# Shaping a minibinder against Gam

The starting design is a helical minibinder of 94 residues that lies against Gam, a protein from Enterobacteriaceae.

Gam sequence: MMPAYAIYDAIEQQRIDADVINAMREEEEKELSEWFSGAIKPRFIQSAVLTALGSRADEKAVNNAFDVCSIEELVAEFTQKLSDEIARQQQKINDSFRN

Starting binder: SNKYDDLIKELKDKIKEDPSTPEVKKAKEKAIKKIDKIAKSGSEEDIIKALVLLAVILIFLFIPSNIKEEGPESSDEILAKAEKQLFEMIENLN

In silico complex, binder last:
Amino acid sequence: MMPAYAIYDAIEQQRIDADVINAMREEEEKELSEWFSGAIKPRFIQSAVLTALGSRADEKAVNNAFDVCSIEELVAEFTQKLSDEIARQQQKINDSFRN
Amino acid sequence: SNKYDDLIKELKDKIKEDPSTPEVKKAKEKAIKKIDKIAKSGSEEDIIKALVLLAVILIFLFIPSNIKEEGPESSDEILAKAEKQLFEMIENLN
Repeated sequence: MMPAYAIYDAIEQQRIDADVINAMREEEEKELSEWFSGAIKPRFIQSAVLTALGSRADEKAVNNAFDVCSIEELVAEFTQKLSDEIARQQQKINDSFRN
Repeated sequence: SNKYDDLIKELKDKIKEDPSTPEVKKAKEKAIKKIDKIAKSGSEEDIIKALVLLAVILIFLFIPSNIKEEGPESSDEILAKAEKQLFEMIENLN
């Protein structure tokens, strides 16, 4: 009687522990993805550049560089690649843990 | 000399001061070399383009600093790969 219950309890605890670990990993990936998605929108990056350069560069010339010189496209492509890299890194961590 | 020489040097110095793994440092040096080439090709438009690219690098380098100090350990690896990728995209600009 006691050995059967002890075996069942150990199996159930191991399953609960695995579920908790997986939930923590999913929440961490979600938090990182949300942070980067909020911080790296192309429009916010352009505004941040204007603020960082301030009066030291002409605002019209800075905005023209974004519009004409493919910098807006570079920023949009980079934000997409960053999101993909976050997902890949989370998958790599998950795979390493399962070894 | 042009009126942006000191600002370009200041931004480049700040980028070089940011700590980097050896792999990220190599990509950073190539990106800065590309930006220098853009600025030296000579018009004020090209100089402003170089300034904007330097500023974009700094903004992306400094946004994640709070994550490094307070986030999970995996965030350092994510940030390093992202930095390398940004520098490679800049090197490949036409």

The binder's third helix supplies the hydrophobic core of the interface, with Val52, Ala55, Val56, Ile59 and Phe60 facing Gam's helices. Helix 4 adds Leu86 and Met89 against Gam's Phe78, while Leu7 and Glu10 of helix 1 meet Gam's Arg56.

All structures and effects on binding here are computed, and none has been tested by experiment. Each candidate is made from, and compared with, the best design so far, called the incumbent.

## 1. K81T+L86I

Q: What does K81T+L86I do in helix 4?

A: It ranks worse. Lys81 forms a salt bridge with Gam's Glu85, and Leu86 rests on Gam's Phe78. Disturbing either could be costly, but the candidate cannot be placed reliably on the target.

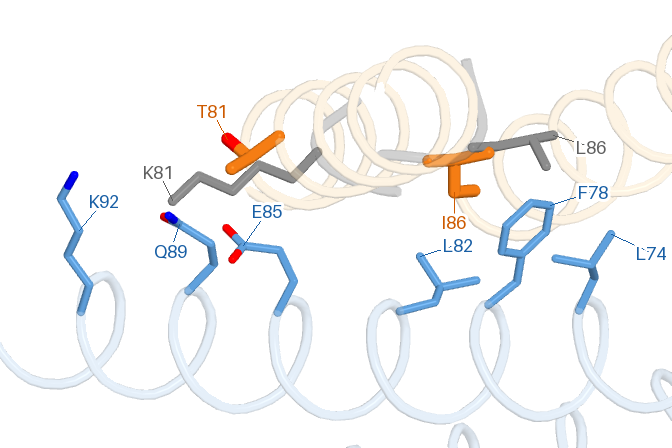
K81T+L86I near Gam's Phe78 and Glu85, with old side chains gray, new ones orange and target residues blue. Each close-up shows one of several predicted models, with close polar atoms joined by dashes; the text goes by what most predictions agree on, which may be fewer bonds.

## 2. I63W

Q: How does I63W fare in helix 3?

A: The mutation is predicted to be deleterious. Ile63 only grazes Gam's Ile45. Tryptophan may be too bulky here, although its position is uncertain.

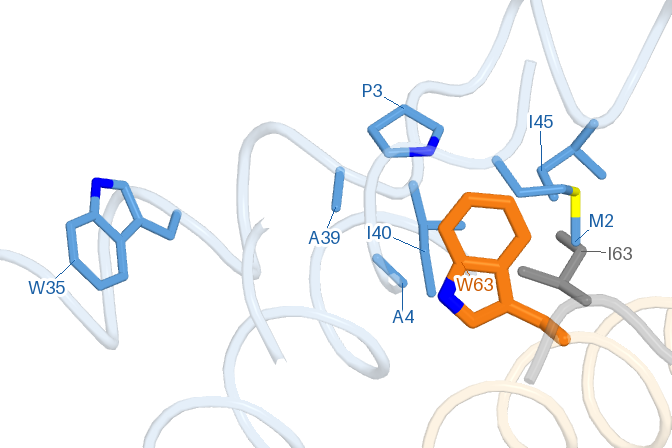
I63W near Gam's Trp35, Ile40 and Ile45.

## 3. L7D

Q: What follows from L7D in helix 1?

A: A poorer predicted binder results. Leu7 lies against Gam's Arg56. Aspartate could in principle pair with arginine, but no dependable arrangement emerges, suggesting that leucine's nonpolar contact matters more.

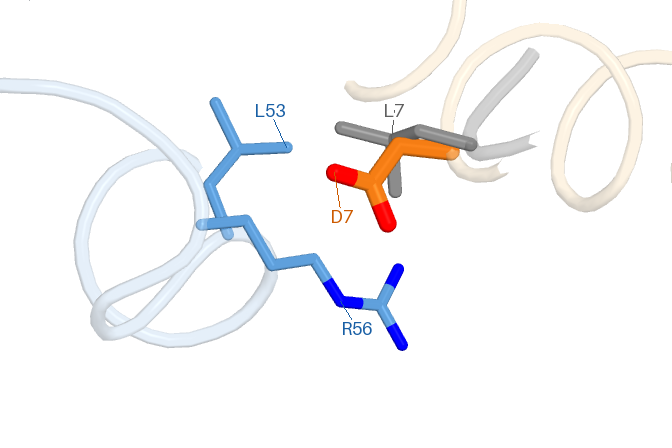
L7D beside Gam's Leu53 and Arg56.

## 4. E77Y

Q: What is the effect of E77Y in helix 4?

A: It is predicted to be neutral, so the incumbent stays. Neither glutamate nor tyrosine makes lasting contact with the target. Binder Phe60 gains a contact with Gam's Thr79, without evident benefit.

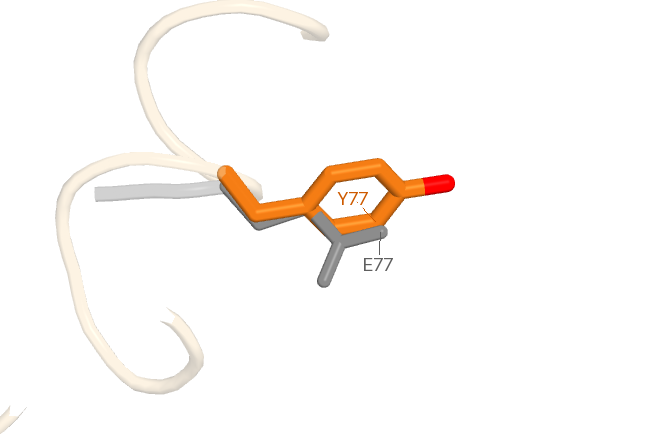
E77Y, with the old binder laid onto the new pose and no Gam residue close enough to draw.

## 5. K49W+S75I

Q: How does K49W+S75I compare?

A: It ranks far worse. Lys49 in helix 3 leans on Gam's Cys69, whereas loop residue Ser75 has no regular partner. Tryptophan might crowd the interface, but with no trustworthy model of the complex, the cause stays open.

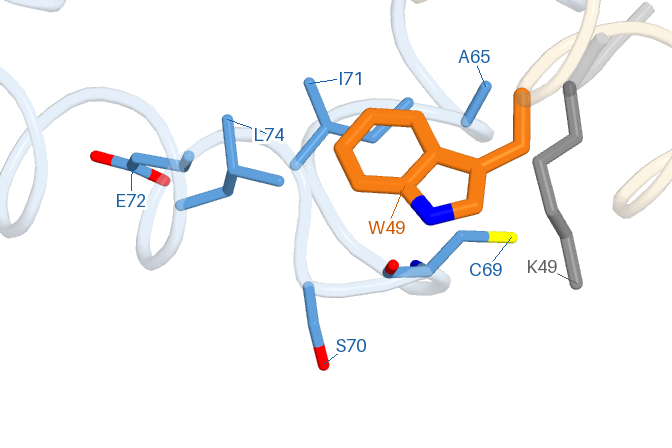
K49W laid onto the earlier pose, near Gam's Cys69 and Ile71.

## 6. L7F+L86F

Q: What happens when L7F+L86F makes two leucines aromatic?

A: The modelled interface deteriorates. The leucines meet Gam's Arg56 and Phe78, respectively, and the rings have no settled placement. Since both sites stay hydrophobic, shape probably matters in at least one.

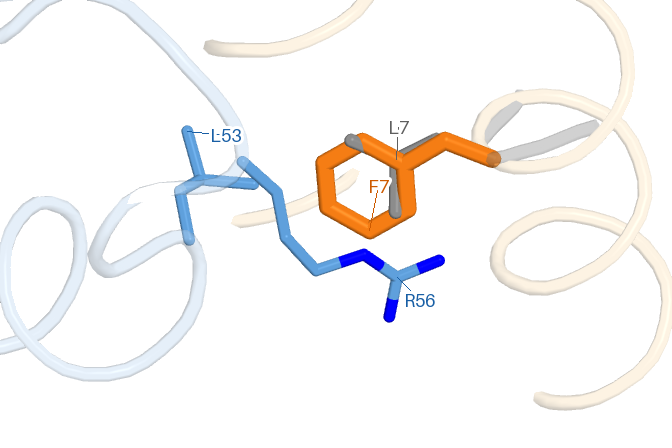
L7F laid onto the earlier pose, beside Gam's Leu53 and Arg56.

## 7. P64L+G71F

Q: Where does P64L+G71F rank?

A: It ranks far better and becomes the incumbent. Neither Pro64 in helix 3 nor Gly71 in the following loop engages the target consistently. Leu64 now meets Gam's Leu82, and Phe71 lies across Gam's Ile86, Gln90 and Ile93. Binder Phe60 and Leu93 also pick up Gam's Thr79 and Ser70, respectively. The pair plausibly buries more nonpolar surface, and removing proline may steady the helix, but the contributions cannot be separated.

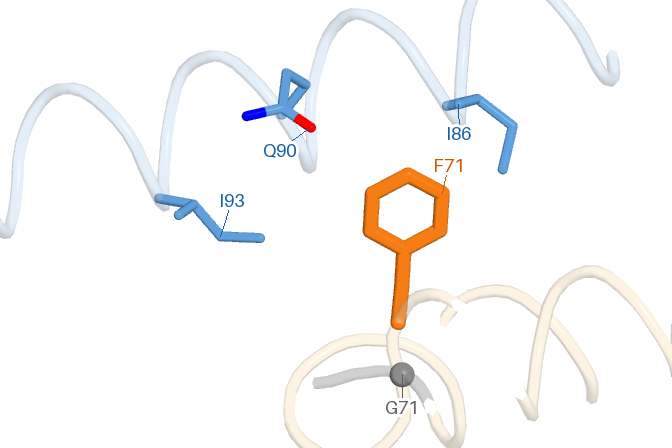
G71F near Gam's Ile86, Gln90 and Ile93, with the old binder laid onto the new pose.

## 8. I78V+M89E

Q: What does I78V+M89E bring to helix 4?

A: The pair is predicted to be deleterious. Met89 contacts Gam's Leu74, Glu77 and Phe78; glutamate keeps only Leu74 and sits near the like charge of Glu77, which probably repels it. Val78 also loosens isoleucine's contact with Gam's Glu85.

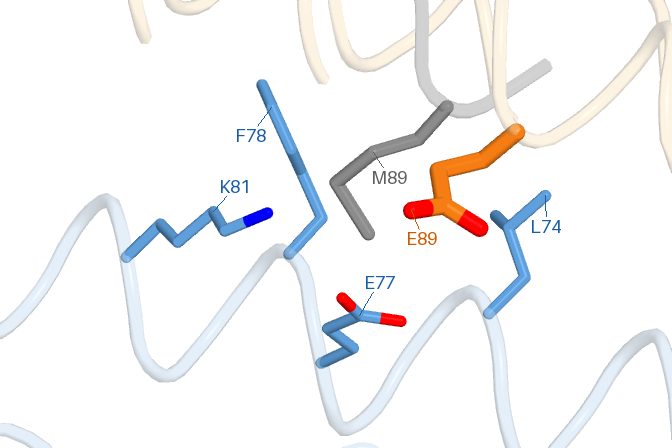
M89E among Gam's Leu74, Glu77 and Phe78.

## 9. F60K+N66M

Q: How does helix 3 respond to F60K+N66M?

A: The candidate is a far poorer predicted binder, with no reliable fit to the target. Phe60 nestles among Gam's Ile45, Val75, Phe78 and Thr79, while Asn66 has no stable contact. Putting a charge in that largely nonpolar patch is the likelier problem.

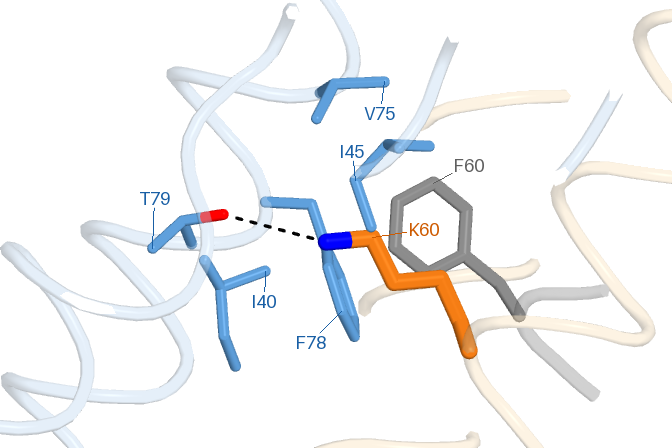
F60K among Gam's Ile45, Val75, Phe78 and Thr79.

## 10. V52W

Q: What comes of V52W in helix 3?

A: The modelled interface deteriorates sharply. Val52 is enclosed by Gam's Val49, Val62, Ala65, Phe66 and Ile71. The tryptophan variant finds no convincing placement, probably because the ring overfills this space.

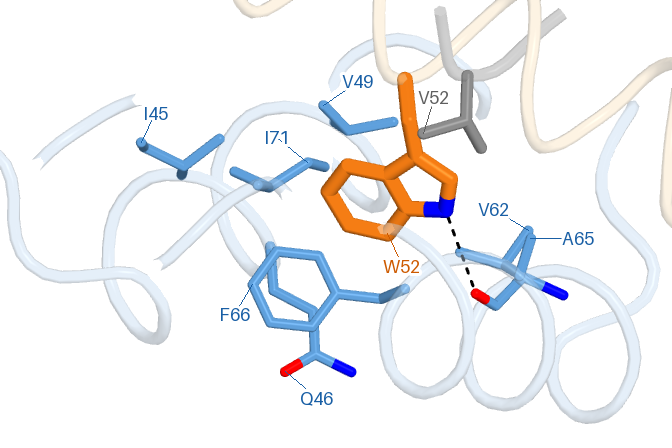
V52W among Gam's Val49, Val62, Ala65, Phe66 and Ile71.

## 11. K14W+L51D+F62L

Q: How does K14W+L51D+F62L perform?

A: It ranks far worse. In helix 3, Asp51 only brushes Gam's Leu53, where leucine sits snugly, and Leu62 keeps Gam's Ala4 but trades Tyr5 for Tyr8. Binder position 14 stays unengaged. The binder shifts, and its Leu7 and Glu10 lose Gam's Arg56. Charge beside a hydrophobic residue may contribute, though no mutation is isolated.

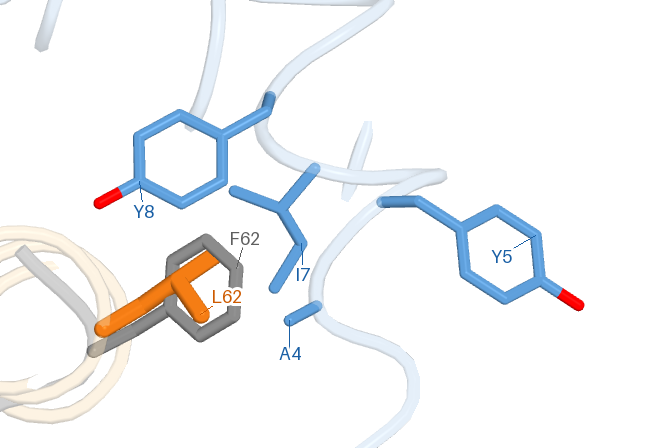
F62L near Gam's Ala4, Tyr5 and Tyr8.

## 12. V52M+S74Y+M89I

Q: What is predicted for V52M+S74Y+M89I?

A: It is predicted to be strongly deleterious. The mutations alter the enclosed Val52, the loop's Ser74 at the fringe of Gam's Gln89, and Met89 over Gam's Phe78. The new geometry is unresolved, but crowding at position 52 would agree with V52W.

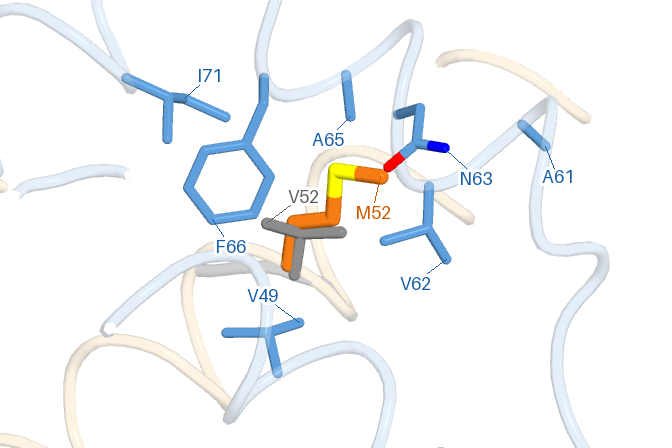
V52M laid onto the earlier pose, near Gam's Val62, Phe66 and Ile71.

## 13. E10S+A55G+F71W

Q: Where does E10S+A55G+F71W stand?

A: It ranks worse. Ser10 gives up the salt bridge to Gam's Arg56, Gly55 loses Gam's Val49 and Leu53, and Trp71 retains only Gam's Ile86. Other contacts come and go, apparently without making up for these losses.

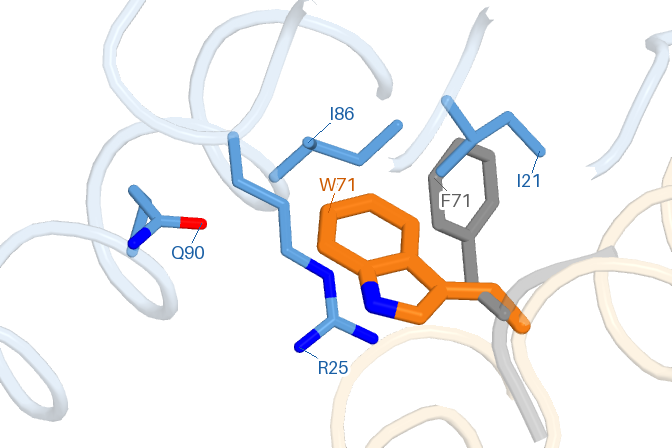
F71W near Gam's Ile86 and Gln90, with the old binder laid onto the new pose.

## 14. L7R

Q: What does a positive charge from L7R do?

A: It gives a poorer predicted binder. Arg7 still touches Gam's Arg56 and adds a hydrogen bond to the backbone of Gam's Ala52. However, two positive charges now sit together, and binder Glu10 loses its salt bridge. As with the other replacements here, leucine's uncharged, moderately sized chain seems the better fit.

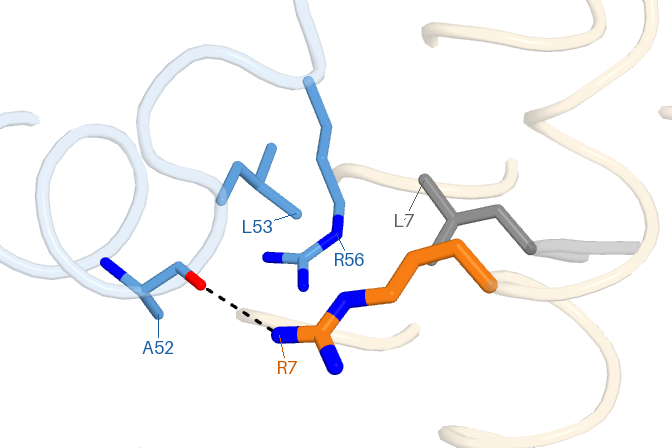
L7R beside Gam's Ala52, Leu53 and Arg56.

## 15. Y4F+F62Y

Q: Y4F+F62Y removes one hydroxyl and adds another, with what result?

A: The modelled interface deteriorates. Phe4 in helix 1 preserves the contact with Gam's Ala57, but Tyr62 loses phenylalanine's hold on Gam's Ala4 and Tyr5. Contacts with Gam's Thr79 and Ser70 also lapse. Position 62 is the more visible suspect, though either mutation could contribute.

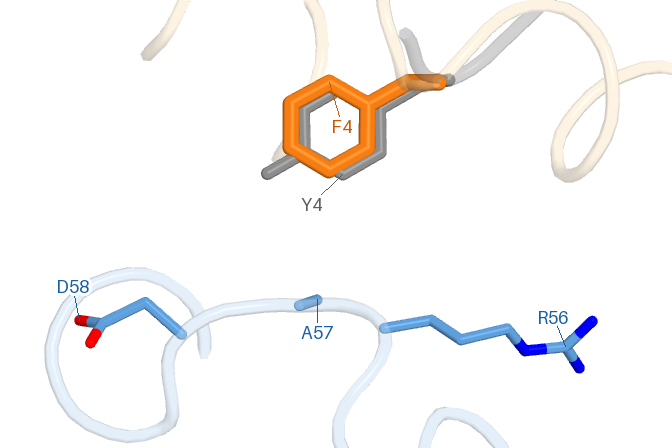
Y4F beside Gam's Arg56, Ala57 and Asp58.

## 16. A55V

Q: How does A55V in helix 3 compare?

A: It ranks about the same and is not kept. Valine touches Gam's Val49 and Leu53 just as alanine does, while binder Val52 loses Gam's Phe66. The extra bulk appears tolerated but unrewarded.

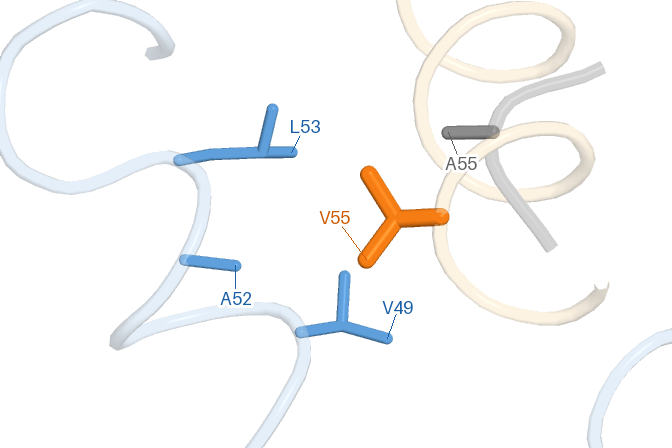
A55V near Gam's Val49, Ala52 and Leu53.

## 17. E73G+L93F

Q: What does E73G+L93F do in the loops?

A: It is predicted to be beneficial and is carried forward. Phe93 keeps leucine's contacts with Gam's Ser70 and Leu74 and adds Ile71. Binder Phe71 gains Gam's Leu32, while Phe60 loses Gam's Thr79. Wider hydrophobic coverage may explain the gain, although Gly73, unengaged like the glutamate it replaces, could help by freeing its loop.

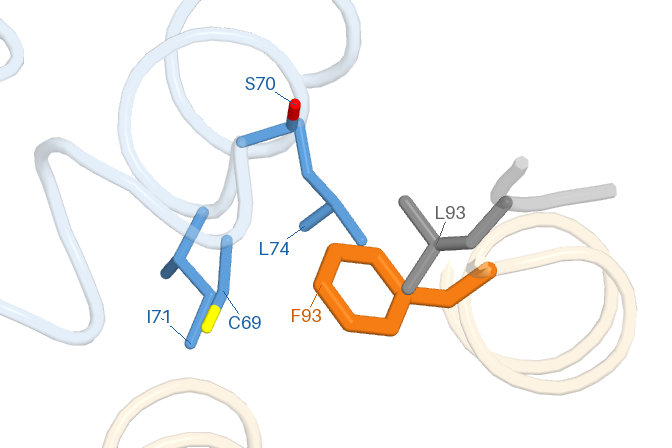
L93F near Gam's Ser70, Ile71 and Leu74.

## 18. I48V+S74I+I78V

Q: How does I48V+S74I+I78V fare?

A: This better predicted binder becomes the incumbent. Where Ser74 skims Gam's Gln89, Ile74 settles on both Gln89 and Ile86. Val78 keeps Gam's Gln89 but releases Ile86, and Val48 retains Gam's Ala61 and Val62. The new loop contact is a plausible source of the gain, though it is not tested alone.

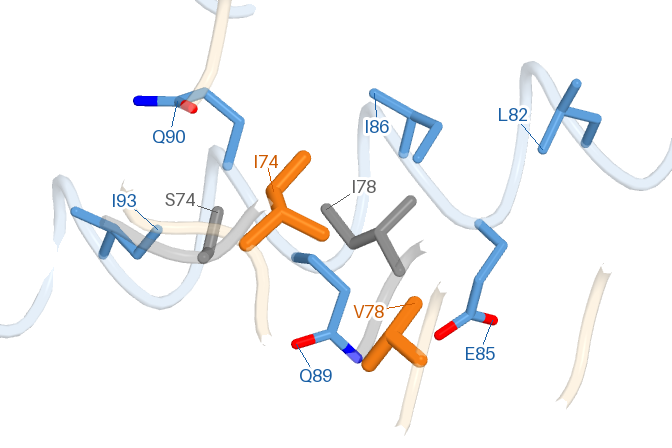
S74I+I78V near Gam's Ile86 and Gln89.

## 19. E70I

Q: What is the effect of E70I in helix 3?

A: The modelled interface improves, and the mutation is kept. Glu70 only skirts Gam's Arg15 and Asn22, whereas Ile70 rests against Gam's Trp35. A branched hydrocarbon suits that aromatic surface, apparently outweighing binder Ile67's lost contacts with Gam's Leu82 and Ile86.

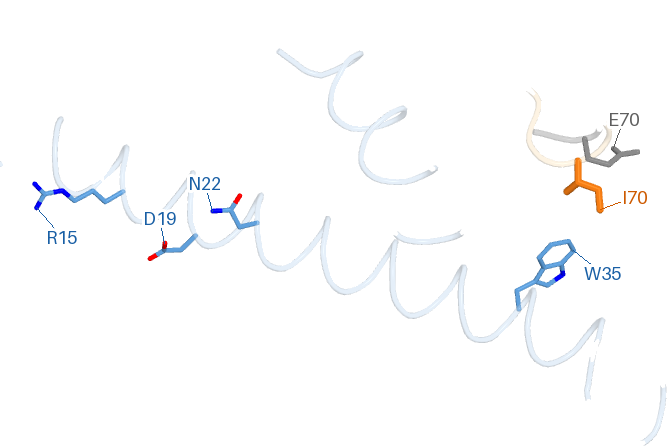
E70I near Gam's Arg15, Asn22 and Trp35.

## What Gam wants from a binder

The best design overall is candidate 19, which carries I48V+P64L+E70I+G71F+E73G+S74I+I78V+L93F. It ranks far better than the start, and its interface is predicted with confidence.

Final binder: SNKYDDLIKELKDKIKEDPSTPEVKKAKEKAIKKIDKIAKSGSEEDIVKALVLLAVILIFLFILSNIKEIFPGISDEVLAKAEKQLFEMIENFN

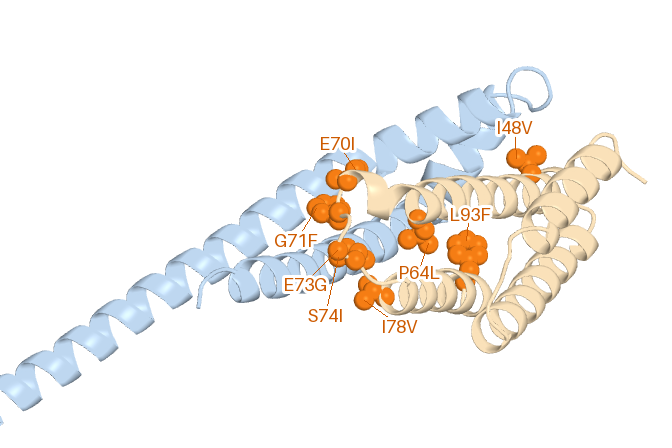
The final complex, with Gam pale blue, the binder pale orange and side chains that differ from the start as orange spheres.

The predictions favor a closely fitted hydrophobic face on binder helix 3: a compact valine at 52, alanine or valine at 55, leucine at 51 and phenylalanine at 60. On the flanks, they favor keeping Leu7 and Glu10 against Gam's Arg56, and Leu86 and Met89 over Gam's Phe78.

The predicted gains come with nonpolar side chains that extend this core. Binder Leu64, Phe71 and Ile74 cover Gam's helix around Leu82 and Ile86, Ile70 meets Gam's Trp35, and Phe93 reaches Gam's Ile71 and Leu74. Of these, only Ile70 is tested alone.

The models argue against large residues at binder position 52, tryptophan at 63 and either charge at 7. Combined mutations also suggest avoiding charges at 51, 60 and 89, where Gam presents mostly nonpolar surface or a nearby acid that would repel another.